# Reading a minibinder's interface with ribosomal protein eL30

The target is large ribosomal subunit protein eL30 from Thermoproteota, and the binder is a helical miniprotein of 65 residues. Every structure and outcome here is a computed prediction, with nothing measured in an assay.

Target sequence: MSLPPLEVVLRHVMRTGRVIIGSRKTLKYVKLGKVKVVVAASNLPANLKSDLEYYAKLSGVPIIIFPGTNYDLGTAIGKPFSVAMMGIIDPGQVPLELLIAYASKR

Starting binder: SAERWERIIERVKEILEEMGESEDEDELLKELMELFRENGIPVDESSNDFLKMFIEEIKKQMKQQ

The predicted pose of the binder on its target:
């Protein structure tokens, strides 16, 4: 008995919502208070992870650690490039409460 | 919380078992919307594609057991 696979949920967010992609852009928008949830690859470089944890904590933004590399995350959201970090601006049809459940897992 | 989602998923499985082979999708979506709302999760008819995805993933889990 488990939540849907995160990949499936994220693809639904991509279809129905609005996201930003890229570590610098995501951190900028976190600082501006525009991000509802951050998704980061498991291999996020340590310096970026420290920045993310710091600014997300200040802004009250949950962090989901995707169970895969930046290549796996890019593939999961249907992009032809790797994605180390992304920000969900609008989860679309996916309830925010569901996304938060993936963040509290870790 | 994880406990809330565990309860929701278990209830979805019960609903799917109760409806059996009828597979009336409109009734199932209505039941799921009520369930989500009772648990404080805002959904409406614009959520139908998400709810269908949720159902399919739970059905997959039920077949694997």
């Amino acid at each position: 008995m488990s939540l849907p696979p995160l990949e499936v949920v994220l693809r639904h967010v991509m279809r129905t919502g609005r996201v930003i992609i890229g570590s610098r852009k995501t951190l900028k928008y976190v600082k501006l208070g525009k991000v509802k949830v951050v998704v980061a690859a498991s291999n996020l470089p340590a310096n970026l992870k420290s920045d993310l944890e710091y600014y997300a904590k200040l802004s009250g933004v949950p962090i989901i650690i995707f169970p895969g590399t930046n290549y796996d995350l890019g593939t999961a959201i249907g992009k032809p490039f790797s994605v180390a970090m992304m920000g969900i601006i609008d989860p679309g049809q996916v309830p925010l409460e569901l996304l938060i459940a993936y963040a509290s897992k870790r | 919380s994880a406990e809330r989602w565990e309860r929701i998923i278990e209830r979805v499985k019960e609903i799917l078992e109760e409806m059996g082979e009828s597979e009336d999708e409109d009734e199932l979506l209505k039941e799921l919307m009520e369930l989500f709302r009772e648990n404080g999760i805002p959904v409406d008819e614009s959520s139908n594609d998400f709810l269908k995805m949720f159902i399919e993933e739970i059905k997959k889990q039920m077949k694997q057991q």

Binder helix 1 lays W5, I9 and K13 along the target's N-terminus, with W5 also reaching target E97, L98 and A101. Binder loop residues I41 and S46 meet target P95 and Q93, respectively. On helix 3, F50 covers the target's Q93–P95 loop and L98, while M53, F54, E57 and Q61 line the stretch from target V8 back to S2.

Mutations are always in the binder. Each mutant is made from, and compared with, the baseline: the best design so far.

## V12T

Is V12T predicted to improve, impair or maintain binding?

Result: It is predicted to improve binding. Neither valine nor threonine at this helix 1 position steadily touches the target, so any benefit is presumably indirect. Elsewhere, binder D49 gains a backbone hydrogen bond to target Q93. V12T joins the baseline.

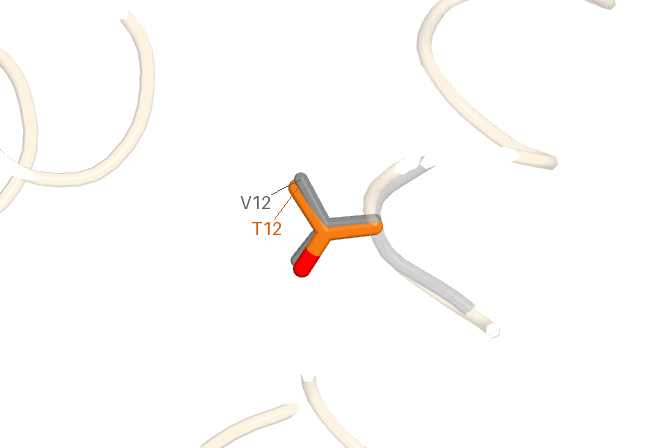
V12T, with no target residue close enough to draw; close-ups show old side chains gray, new ones orange and target residues blue. The close-ups each come from a single predicted structure, whose polar contacts are dashed; the text follows the consensus of the predictions, so the two can differ.

## E6Q

Is E6Q bad news for predicted binding?

Result: No, the prediction is neutral. The mutation removes a charge from helix 1, but neither side chain has a lasting target contact. The baseline stays.

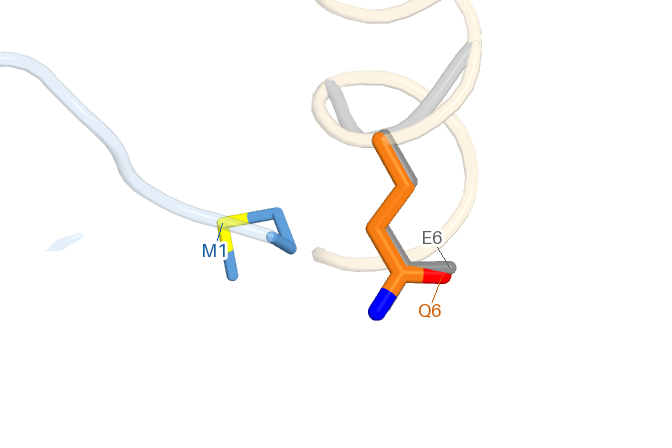
E6Q near target M1.

## Q61H

Does Q61H enhance predicted binding?

Result: No, predicted binding is essentially unaltered. Glutamine hydrogen-bonds to the backbone of target S2, whereas histidine rests against that residue, and binder D49 loses its bond to target Q93. Packing may compensate, but the mutation is not kept.

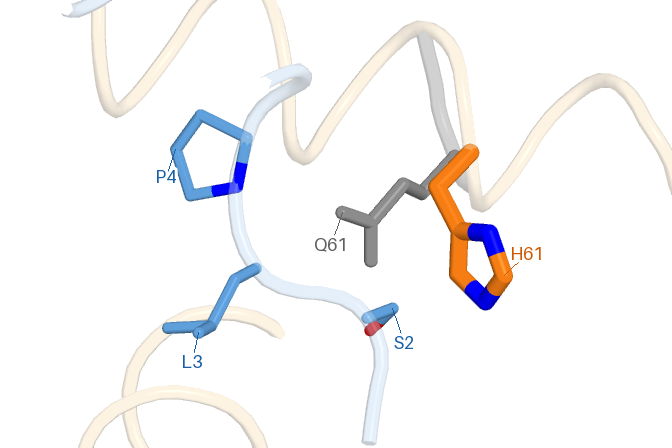
Q61H with target S2, L3 and P4.

## W5M and I41V

What do W5M and I41V together do to predicted affinity?

Result: Predicted affinity decreases. Methionine keeps tryptophan's contacts with target L3, E97, L98 and A101, but lacks the ring NH that bonds to E97's backbone. Valine retains isoleucine's contacts with target P95 and E97. The lost bond is a plausible cause, though this pair alone cannot show it. Both are dropped.

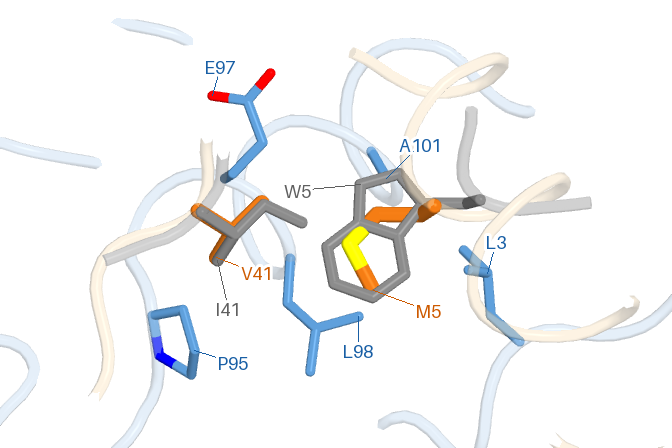
W5M and I41V with target L3, P95, E97, L98 and A101.

## R4Q and Q61E

Are R4Q and Q61E expected to help or hurt?

Result: They are predicted to impair binding. On helix 1, arginine's faint contact with target E97 disappears. On helix 3, glutamate only grazes target S2, lacking the amide that can donate a hydrogen bond to its backbone. Both mutations also make the binder more negative, and either could be responsible. Neither is kept.

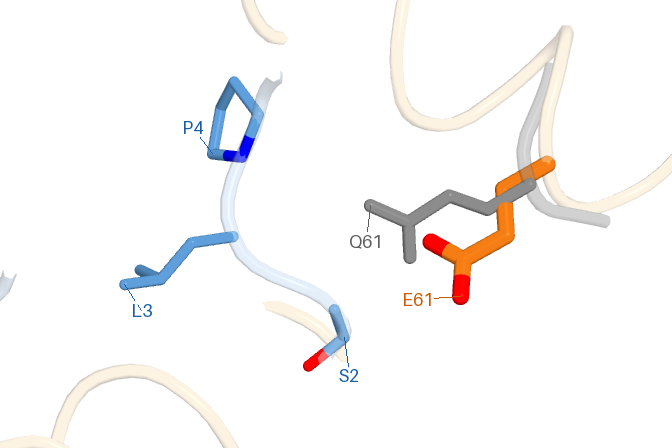
Q61E with target S2, L3 and P4.

## F50M

Does F50M spell trouble for predicted binding?

Result: Yes, predicted binding suffers greatly. In the baseline, F50 packs against target Q93, V94, P95 and L98, and its backbone hydrogen-bonds to H12 and Q93. With methionine, the binder has no reliable placement, suggesting that a flexible chain cannot replace the broad, rigid ring. F50 stays.

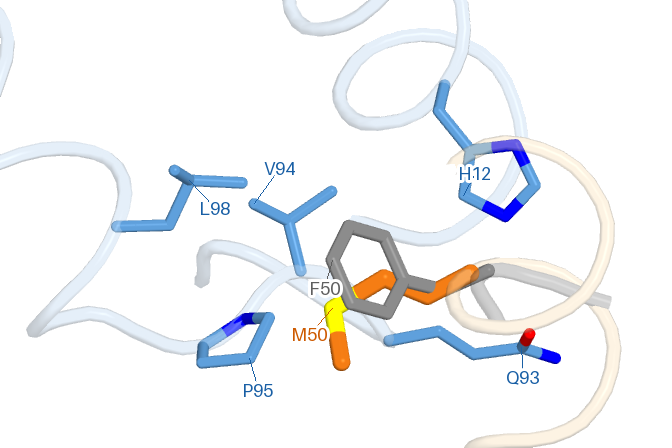
F50M, laid onto the earlier design's pose, with target H12, Q93, V94, P95 and L98.

## I9L and E57L

Do I9L and E57L enhance predicted binding?

Result: No, they reduce predicted binding. L9 touches target M1, S2 and L3, where this baseline's I9 touches only L3. L57 keeps glutamate's contacts with target P4 and V8 but loses P5. Binder F50 gains contact with target H12, and I58 and Q61 with M1, while D49 loses its bond to Q93. The contacts do not single out a cause, and both mutations are dropped.

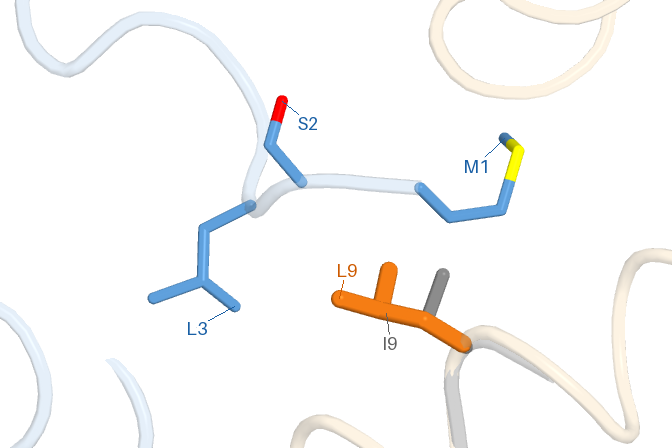
I9L with target M1, S2 and L3.

## I41V

How does I41V alone affect predicted affinity?

Result: It has no discernible effect on predicted affinity. The shorter loop side chain still packs against target P95 and E97. This points to W5M as the likely source of the earlier pair's loss. The baseline is unchanged.

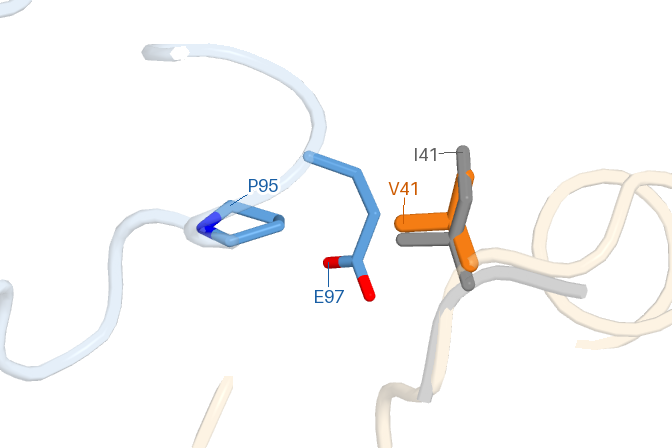
I41V with target P95 and E97.

## S46Y

Is S46Y expected to improve, impair or maintain binding?

Result: It is expected to impair binding. Both residues bond to target Q93 through their backbone, and binder F50 gains contact with target H12, so the contacts leave the loss unexplained. A bulky ring may suit this loop poorly. S46 stays.

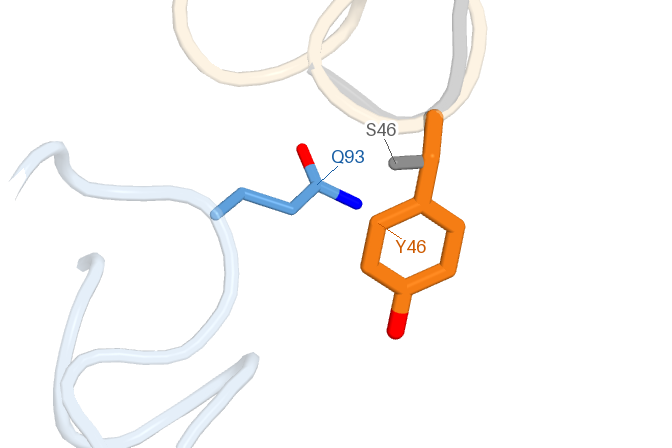
S46Y with target Q93.

## N48H

Is N48H a problem for predicted binding?

Result: No, the predicted effect is neutral. Asparagine, early in helix 3, only brushes target Q93, and histidine makes no steady contact. Binder D49 again loses its bond to Q93 without evident cost, so that bond looks dispensable. The baseline stands.

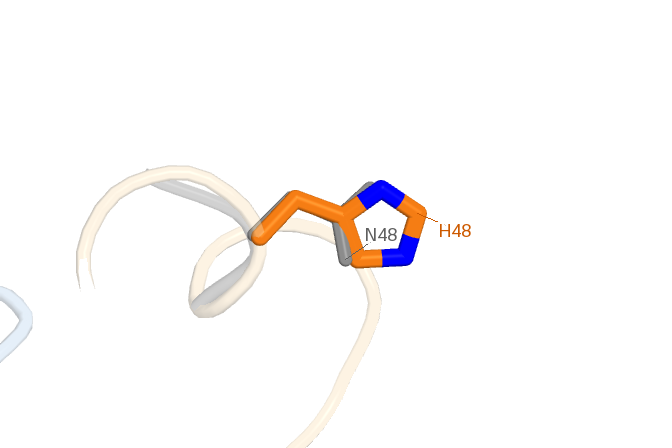
N48H, with no target residue close enough to draw.

## S47Q

Does S47Q strengthen predicted binding?

Result: Yes, it greatly enhances predicted binding. Serine in this loop hardly reaches target Q93. Glutamine packs against it and hydrogen-bonds to its backbone, probably because the longer side chain carries a polar group across the gap. S47Q joins V12T in the baseline.

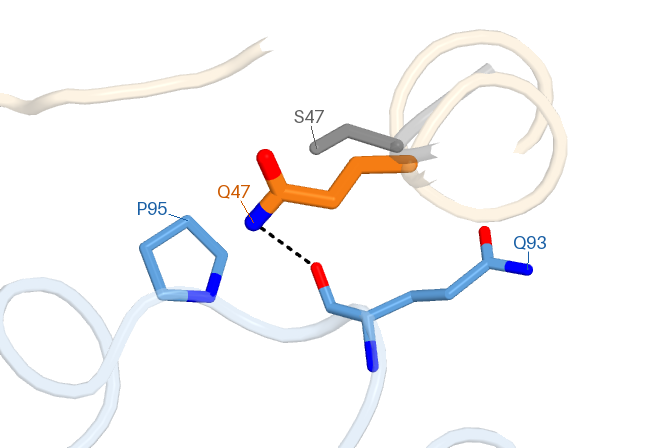
S47Q with target Q93 and P95.

## A2L and K13A

What is the effect of A2L and K13A on predicted affinity?

Result: Predicted affinity increases. On helix 1, leucine reaches target L3, where alanine had no steady contact, and A13 still touches target M1 as lysine did. Binder Q61 gains contact with M1 while E10 loses it. The new leucine-to-leucine packing may help, but the credit belongs to the pair. Both join the baseline.

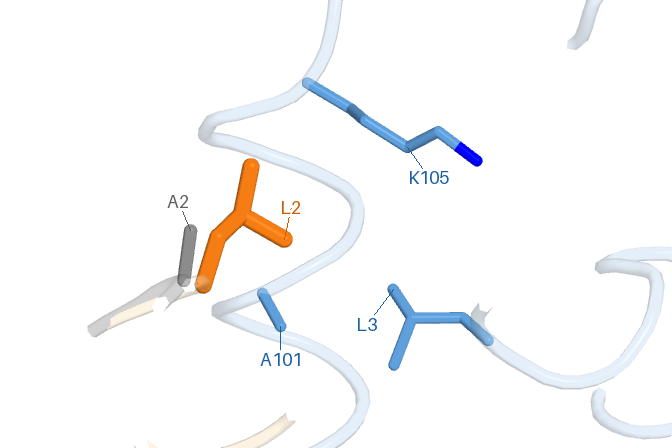
A2L with target L3, A101 and K105.

## F36W

Is F36W expected to help or hurt?

Result: It is predicted to impair binding. Phenylalanine on helix 2 has no steady target contact, while tryptophan reaches target P95. Binder F50 gains contact with target H12, but I9 loses S2 and E57 loses V8. The larger ring may shift how the helices sit. It is not kept.

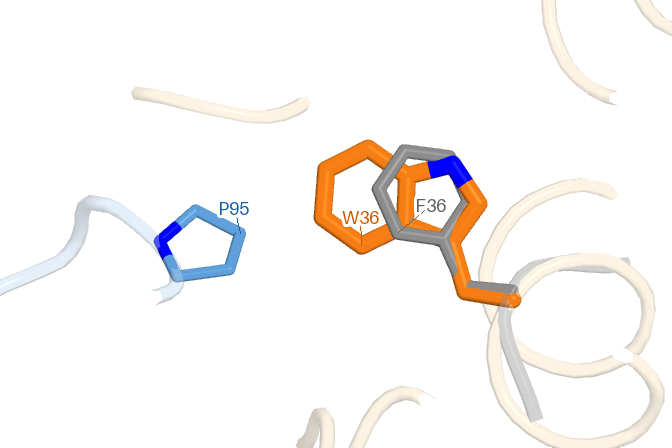
F36W with target P95.

## F54L

Is F54L bad news for predicted binding?

Result: Yes, predicted binding falls sharply. Both side chains touch target P4; elsewhere, binder E10 regains target M1 and I9 loses S2. These small changes hardly explain the drop, but aromatic faces stack well on proline, and leucine may be a poor substitute. F54 stays.

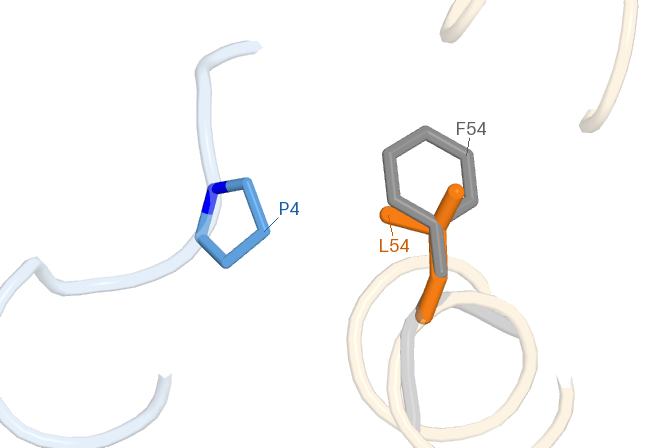
F54L with target P4.

## I9Q and F50Y

Do I9Q and F50Y enhance predicted binding?

Result: No, they greatly reduce predicted binding. I9 lies along target M1, S2 and L3, and F50 covers Q93, V94, P95 and L98, but the mutant cannot be placed with confidence. Both mutations add polar groups at largely nonpolar contacts, so either or both may be responsible. Neither is kept.

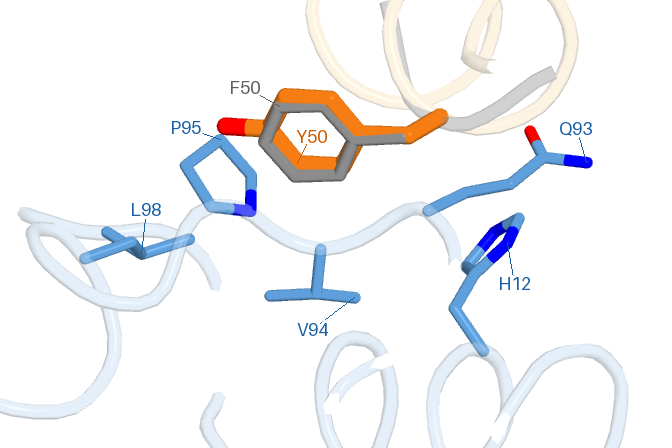
F50Y with target H12, Q93, V94, P95 and L98.

## R4K and E45S

How do R4K and E45S affect predicted affinity?

Result: Predicted affinity shows no discernible change. Lysine gives up arginine's marginal contact with target E97, and loop position 45 has no steady target contact with either side chain. The baseline remains.

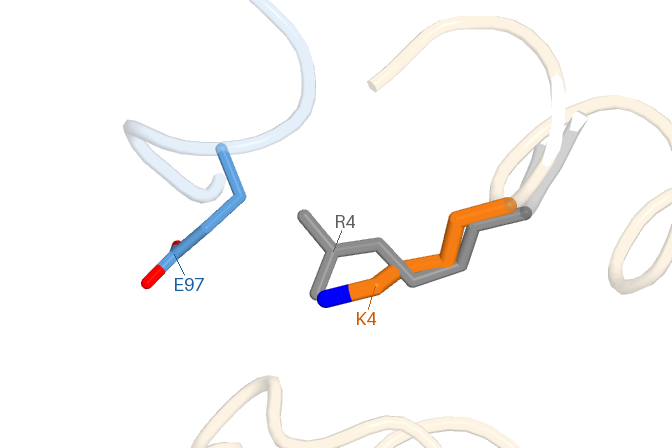
R4K with target E97.

## K52L

Would K52L improve, impair or maintain predicted binding?

Result: It is predicted to maintain binding. Neither lysine nor leucine at this helix 3 position engages the target, so the added hydrophobic surface apparently has nothing to pair with. It is not adopted.

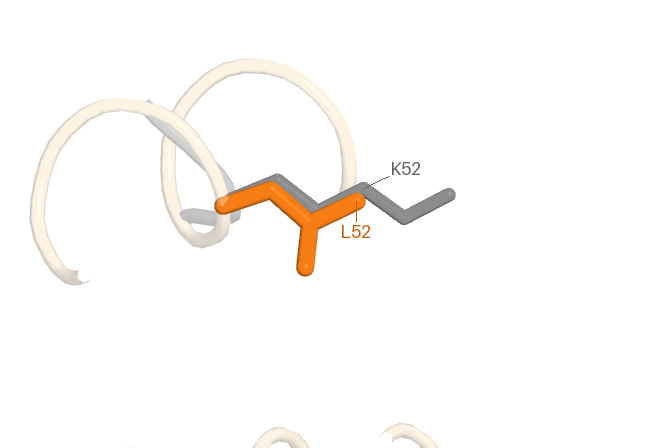
K52L, with no target residue close enough to draw.

## The final design

The best design carries A2L, V12T, K13A and S47Q. It is predicted to bind far better than the start, with a confidently modelled interface.

Final binder: SLERWERIIERTAEILEEMGESEDEDELLKELMELFRENGIPVDESQNDFLKMFIEEIKKQMKQQ

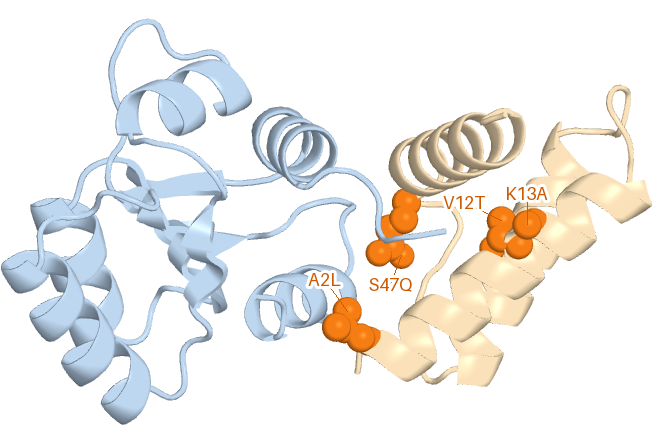
The final complex, target pale blue and binder pale orange, with side chains that differ from the start as orange spheres.

## What this target wants

The predictions favor aromatic side chains against the target's proline-bearing, nonpolar patches: binder F50 on V94, P95 and L98, and F54 on P4. They also appear to favor tryptophan at binder position 5, which combines packing on target L3, L98 and A101 with a hydrogen bond to E97's backbone.

At the loop, they favor glutamine at position 47, long enough to bond to the backbone of target Q93. Along the target's N-terminus, the favored design has nonpolar L2, I9 and A13, though none is tested alone. Threonine at 12 is preferred to valine despite making no steady contact. Position 41 accepts isoleucine or valine, and 61 accepts glutamine or histidine.

The predictions argue against aliphatic replacements for F50 or F54, extra bulk at 36 or 46, and the pairs R4Q with Q61E, I9L with E57L, and I9Q with F50Y. The substitutions tried at 6, 45, 48 and 52 offer little. An added contact is not enough in itself: several mutants gain one and are still predicted to bind worse.